The target is the Cyclic-phosphate processing Receiver domain-containing protein.

Target sequence: MTQFKLWIDDMREPPENEPKYTFDNSGWLWCRSTKEAITAIRMYDRSFNAETILIDLDHDSGTYQDEGGDYINILNWLEASGMVDTGYFFHIHSMNPVGVQNMRAIIEHNGWREVK

Starting minibinder sequence: MSDEEVLKLLKYIARQVMKAAKEPISKEEALKKVKFNAYYFYVQQKGGLSISDEELEKIFDIAEKEVEEFIEEILEVYEEELAKKLKEMQ

Predicted complex (target, then binder):
Amino acid sequence: MTQFKLWIDDMREPPENEPKYTFDNSGWLWCRSTKEAITAIRMYDRSFNAETILIDLDHDSGTYQDEGGDYINILNWLEASGMVDTGYFFHIHSMNPVGVQNMRAIIEHNGWREVK
Amino acid sequence: MSDEEVLKLLKYIARQVMKAAKEPISKEEALKKVKFNAYYFYVQQKGGLSISDEELEKIFDIAEKEVEEFIEEILEVYEEELAKKLKEMQ
């Protein structure tokens, strides 16, 4: 089963021991802003990219605040869009405990799947 | 990025999409892959700055108007190479 992986972080790169995104739509796609991430999710096509999508988020968008705010806004947008289905997986890699709690609340409220 | 630089990037991406394909793909499917990969590589080269909807539409417009014929040309070459490879296996 193939997976389209988004790494959403303003400063930290995707894990170095894992492949970067490439033309076969595998590996980590690094999004630095909320707007970038939303555009990538909008362009995601199950039949063309991968059978599932993993959205791995920090919380604080840092210098990219003006590009769509903090990354919790991605989850707010997904909730409003209604596009999340059983192929969507979430992980939170933030060290901000309040941010993690707030993002996890959205994920749990919607019955979305959080992975370890 | 100038229109000419965008076109050069899109042609490079089209070649890479064909190289990565494991089976024959249609022109329409190839164009979809080119557009998605163009977004990815454009954003990566910009160092994380978002792309406006207008700029993205410009890139897609160039892909549809300028790169589609190029895709048809390399699909013909790719299909000929695949057919030749299959004959050599007989």

All structures and binding changes here are computed predictions, not laboratory measurements.

What happens when the binder takes K8E in helix 1 and A21P in the following loop?

Predicted binding is reduced, and the starting design remains the baseline. Neither original residue has a steady contact with the target, and the variant cannot be placed reliably, so contacts do not explain the loss. Proline may constrain the loop, but its effect cannot be separated from the charge reversal.

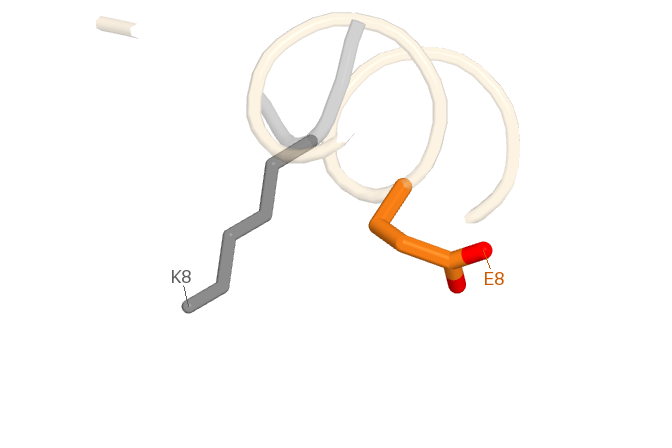
K8E, with the old side chain gray and the new one orange; target residues, blue in close-ups, are too distant to appear here. Throughout, dashed lines are the polar contacts of just the one model drawn; some don't hold up in repeat predictions, and the text doesn't count them.

What about Y40Q and F41L, both in helix 2?

This pair reduces predicted binding. In the baseline, binder Y40 rests against target Y21 and L29, and binder F41 against target F23. The swaps remove both rings and leave the binding position uncertain, suggesting that this hydrophobic patch favors large, flat partners.

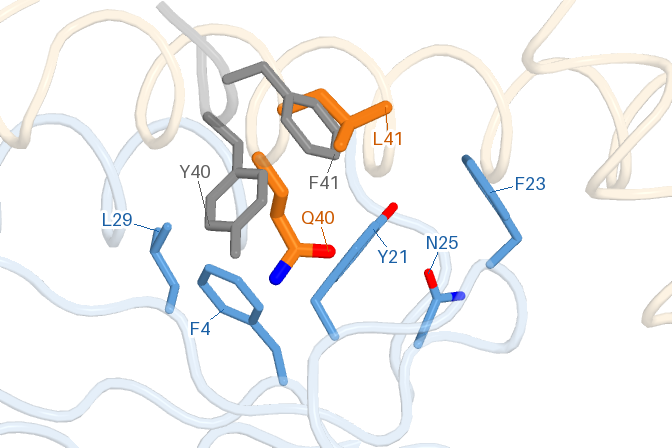
Y40Q and F41L with target F4, Y21, F23, N25 and L29.

How does the binder fare with K33Y in helix 2 and E79K in helix 3?

Its predicted binding is reduced. Binder K33 lies against target F48, while binder E79 has no steady partner. Tyrosine might seem a good match for phenylalanine, but no dependable complex emerges, and either swap could be responsible.

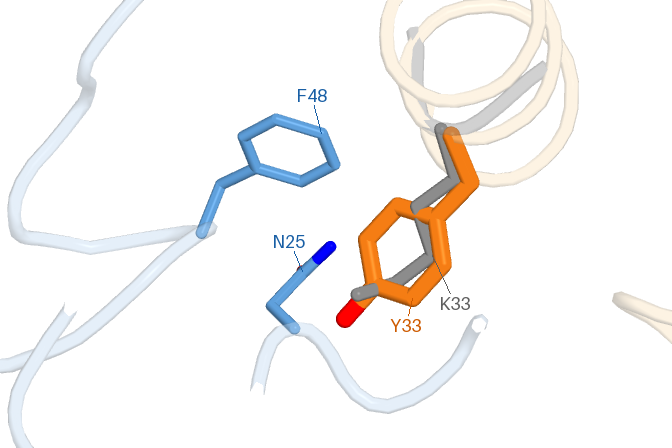
K33Y with target N25 and F48.

What does A21V do in the loop after helix 1?

It improves predicted binding and joins the baseline. The alanine has no steady target contact, whereas the valine just grazes target D24. So light a touch hardly explains the gain; the branched side chain may also help settle the loop.

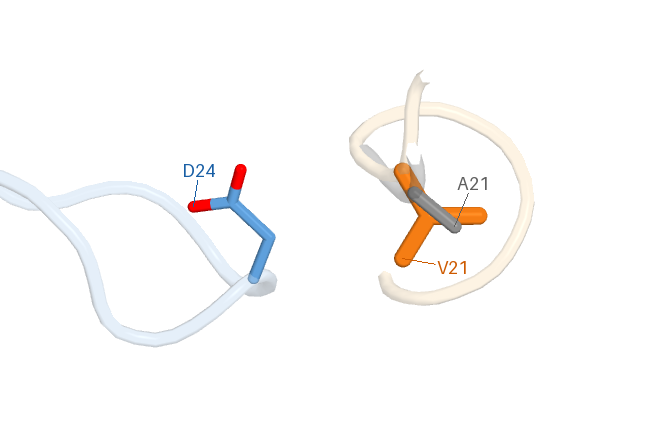
A21V with target D24.

What follows from Y39K in helix 2?

Predicted binding is sharply reduced. Binder Y39 sits against target T39 and M43, and with lysine there the binder finds no convincing placement. Putting a charge against the nonpolar methionine is a likely cost.

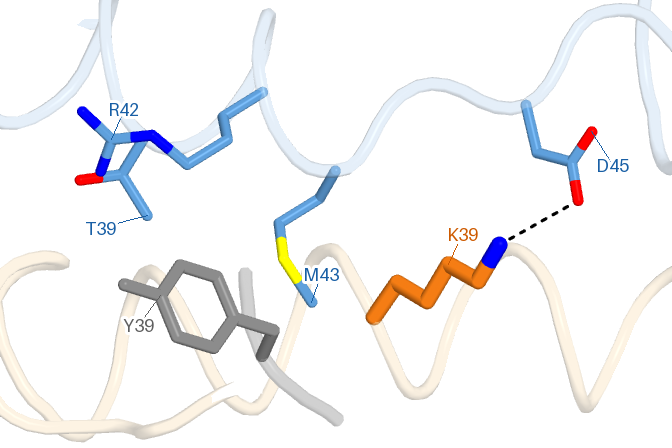
Y39K with target T39, R42, M43 and D45.

How do A20G in helix 1 and E57T in helix 3 work together?

They greatly reduce predicted binding. Binder A20 touches target F23 and D24, and binder E57 forms a salt bridge with target R46. The variant's position is unresolved, but glycine gives up a methyl group and tends to loosen helices, while threonine cannot replace the negative charge. Either could matter.

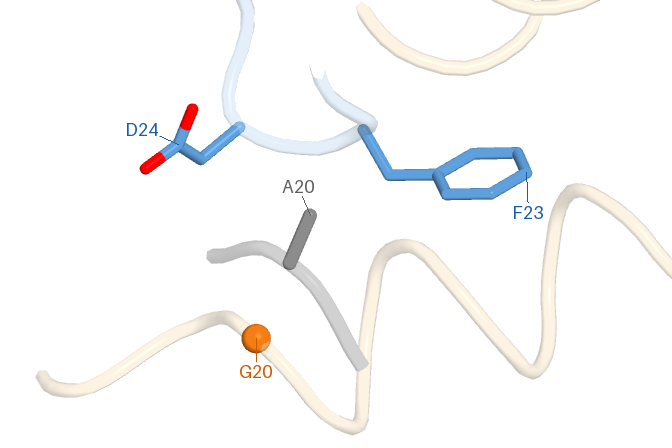
A20G with target F23 and D24.

What is the effect of V17I in helix 1?

This round brings a large reduction in predicted binding. Binder V17 nestles against target F23. Isoleucine is just one carbon larger and still hydrophobic, yet the complex becomes uncertain, which hints that space beside the ring is tight.

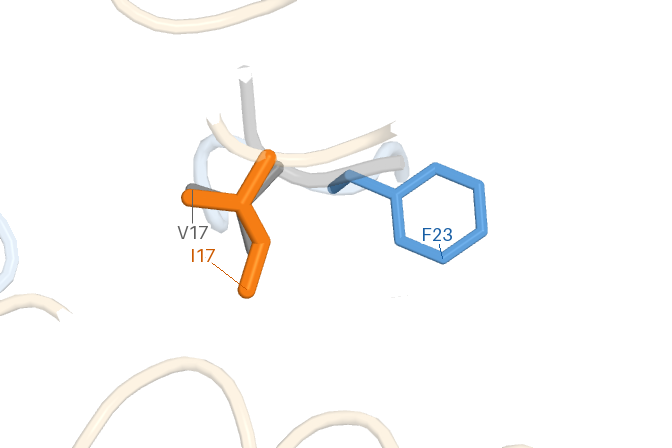
V17I with target F23.

And if V17I comes with K33Y and E79K?

Predicted binding is reduced against the baseline, though less severely than with V17I alone. Before the swaps, binder V17 meets target F23, binder K33 hydrogen-bonds to the backbone of target D24, and binder E79 makes no lasting contact. With no reliable structure afterward, the milder loss goes unexplained.

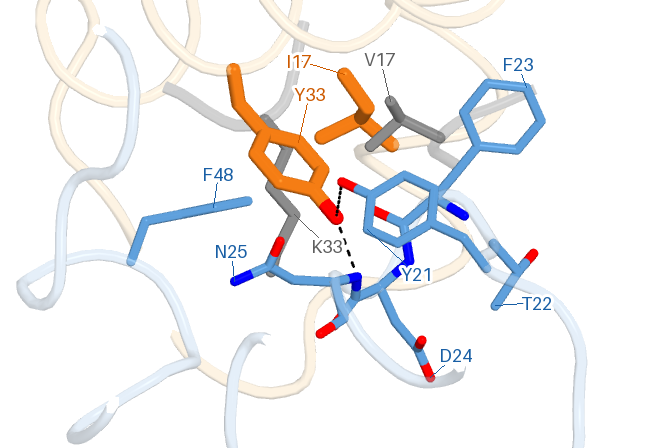
K33Y and V17I with target Y21, T22, F23, D24, N25 and F48.

What comes of Q16G in helix 1 and F60L in helix 3?

Predicted binding is greatly improved, and both swaps are carried forward. Binder Q16 leans on target F23, which the glycine only brushes. Binder F60 has no steady contact, but the leucine settles against target R46, whose long side chain offers some nonpolar surface.

The whole binder also shifts. Its K32 reaches target F48 and its K33 lies along target D24 and N25, while its N37, Y39 and V43 let go of target Y21, T39 and E36, respectively. Smaller side chains may permit a better seating, though neither swap can be credited alone.

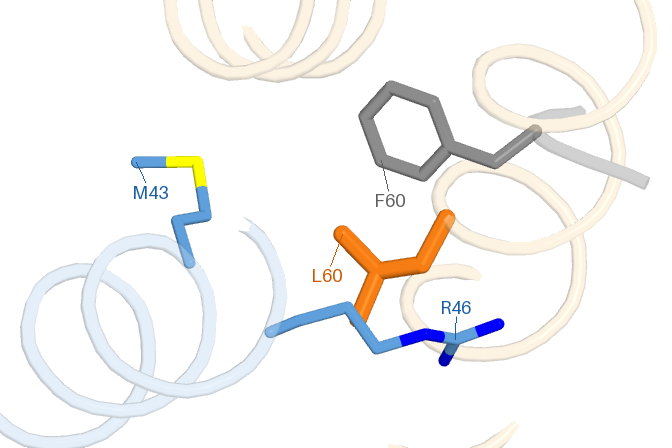
F60L with target M43 and R46.

How does L60K, at the same helix 3 position, compare?

Predicted binding is reduced, so leucine stays. The lysine gives up the contact with target R46, forms a salt bridge with target D45 and touches target F48. Binder K35, F36 and Y39 also gather at F48, while binder K32 leaves it and binder F36 loses target Y44 and S47. The new salt bridge apparently does not pay for this rearrangement.

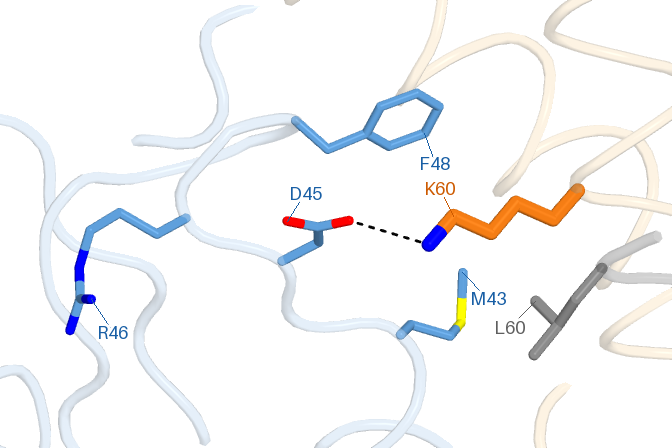
L60K with target M43, D45, R46 and F48.

What if helix 3 takes D53L and E57R?

The result is a steep reduction in predicted binding. In the baseline, salt bridges link binder D53 to target K35 and R42, and binder E57 to target R42 and R46. One acid becomes neutral and the other positive, and no clear binding position remains. Lost attraction and added repulsion at this basic patch are plausible causes.

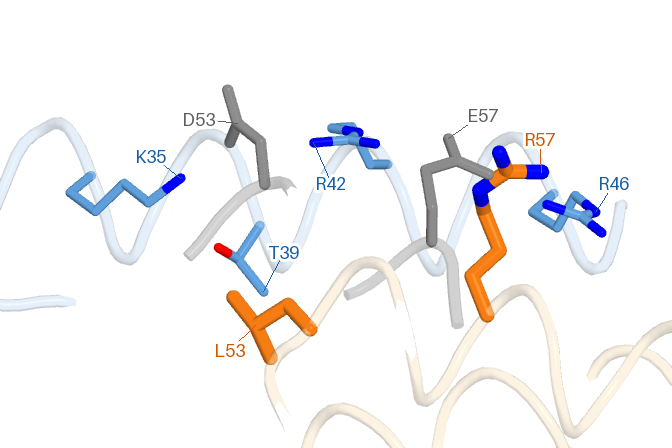
D53L and E57R with target K35, T39, R42 and R46.

Where does Y12F in helix 1 leave the design?

Predicted binding is improved, making this the new baseline. Both rings lie against target F23, and a backbone hydrogen bond from binder I51 to target K35 disappears. Shedding the hydroxyl may suit the nonpolar surroundings, but the contacts offer no clear reason for the gain.

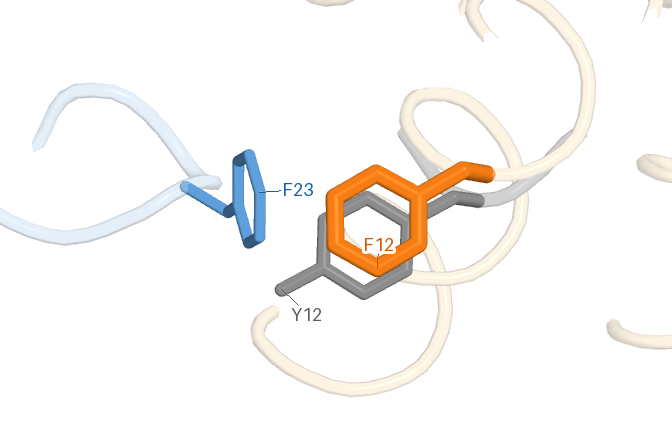
Y12F with target F23.

What about L49M, in the loop between helices 2 and 3?

It strongly reduces predicted binding. Binder L49 fits against target E36 and T39, and its backbone hydrogen-bonds to that threonine. Methionine is also hydrophobic, but the variant cannot be positioned with confidence, so leucine's compact, branched shape may be what counts.

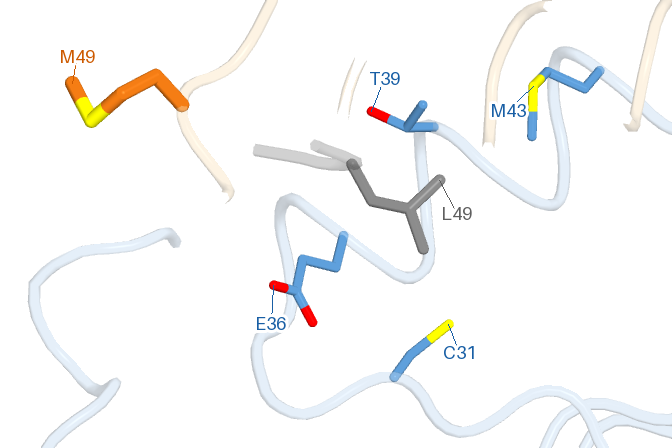
L49M with target C31, E36, T39 and M43.

How does a round with Y40N in helix 2 and E64F in helix 3 turn out?

Predicted binding is much reduced. Binder Y40 covers target L29, and binder E64 makes a salt bridge with target R46. Asparagine offers little hydrophobic surface and phenylalanine no charge, so either swap could account for the lack of a well-defined complex.

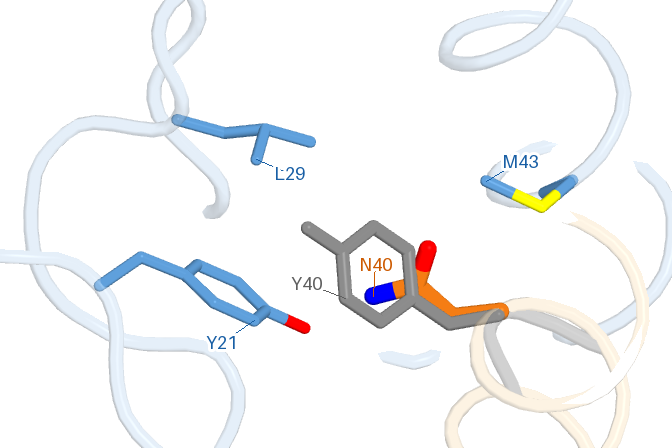
Y40N with target Y21, L29 and M43.

What does K32L do in helix 2?

Predicted binding is sharply reduced. Binder K32 lies against target F48, whereas the leucine meets target S47 and N49. Binder K33 loses its hydrogen bond to the backbone of target N49, and binder F36 loses target Y44. A close approach of like charges, binder E29 and target E51, also disappears, evidently without compensating. Lysine's long chain and positive tip may suit the aromatic ring better.

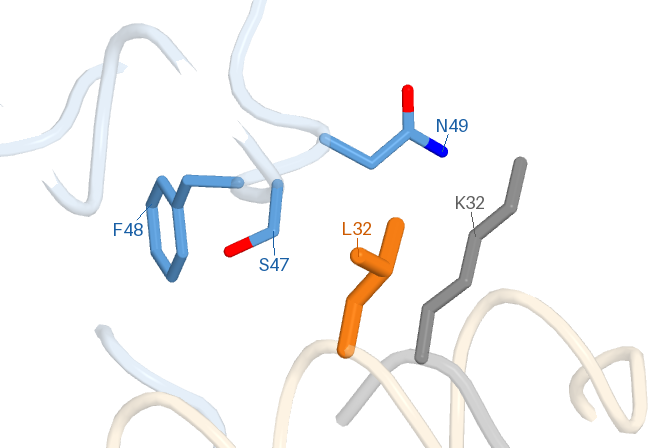
K32L with target S47, F48 and N49.

What happens with K33R in helix 2 plus L56P and L60F in helix 3?

Together they greatly reduce predicted binding. Binder K33 hydrogen-bonds to the target backbone at D24 and N49, but the arginine turns to target T2. Binder L56 touches target T39 and R42, while the proline keeps only T39, and binder D53 loses its salt bridge to R42.

Binder F60 adds target R42 and M43 to leucine's contact with R46, and binder Y40 gains target M43, so extra contacts are no guarantee. Proline may distort the helix, but this round does not isolate it.

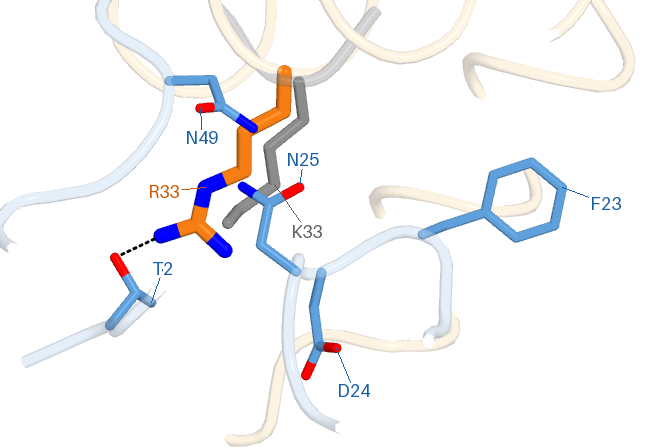
K33R with target T2, F23, D24, N25 and N49.

How does the loop swap L49N fare?

Predicted binding is heavily reduced. The asparagine keeps contact with target E36 and hydrogen-bonds to target E67, and the backbones of binder N49 and I51 bond to target K35. However, leucine's packing and backbone bond with target T39 are gone. Taken with L49M, this suggests that neither new polar bonds nor hydrophobicity alone replaces leucine's fit.

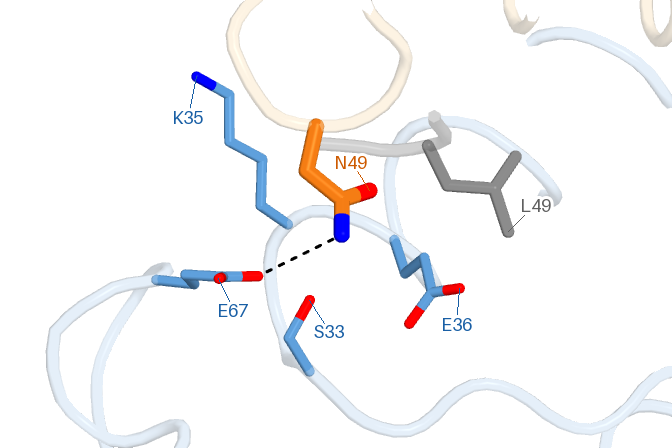
L49N with target S33, K35, E36 and E67.

What comes of F12L in helix 1, Y39M in helix 2 and S50N in the following loop?

Predicted binding is improved, and all three swaps are kept. Binder L12 lacks the phenylalanine's steady contact with target F23. Binder M39 retains the tyrosine's contacts with target M43 and R46 but drops S47. Binder S50 only skims target K35, E36 and E67, whereas the longer asparagine rests on E67 and hydrogen-bonds to it.

Binder Y40 and L60 also gain target M43, while binder F36 loses target Y44 and S47. The new hydrogen bond and fuller cover of M43 may both help, but each swap's share is unknown.

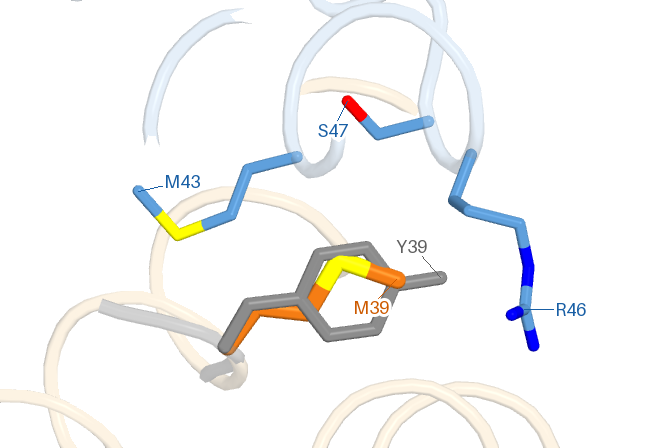
Y39M with target M43, R46 and S47.

Which design comes out best overall?

It is the one carrying Y12L, Q16G, A21V, Y39M, S50N and F60L. Its predicted binding is greatly improved over the start, and its interface is modelled with confidence.

Final sequence: MSDEEVLKLLKLIARGVMKAVKEPISKEEALKKVKFNAMYFYVQQKGGLNISDEELEKILDIAEKEVEEFIEEILEVYEEELAKKLKEMQ

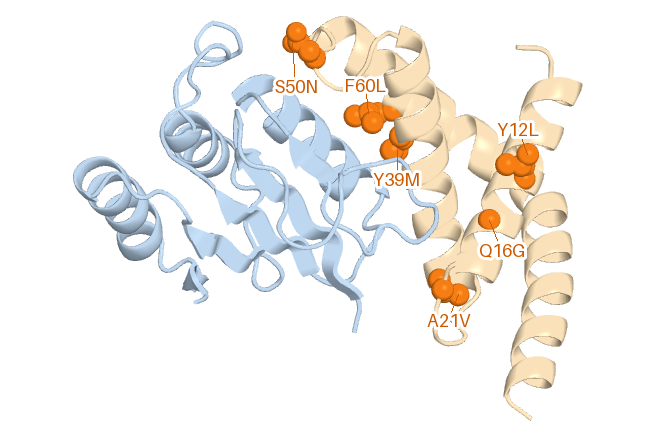
The whole final complex, with the target pale blue, the binder pale orange and side chains that differ from the start as orange spheres.

So what does this target want from a binder?

The predictions favor a hydrophobic center, with binder F36, M39, Y40 and L60 around target M43, and Y40 also reaching target Y21 and L29. Binder position 39 accepts tyrosine or methionine, and the best designs have leucine at 60. Binder I13 and V17 supply aliphatic cover for target F23, while binder N37 hydrogen-bonds to its backbone. Nearby, the favored binder has a small G16 and A20, followed by valine at 21.

Along helix 3, the predictions favor acids at D53, E57, D61 and E64, facing the basic patch at target R42 and R46. In helix 2 they favor lysines, K32 against target F48 and K33 bonding to the target backbone. The following loop does best with L49 on target T39, and its N50 offers a polar partner for target E67.

The single swaps that the predictions argue against are lysine at binder position 39 or 60, isoleucine at 17, leucine at 32, and methionine or asparagine at 49. Removing those helix 3 acids, replacing binder K33 or Y40, and introducing proline also look unfavorable, though that evidence comes only from combined swaps.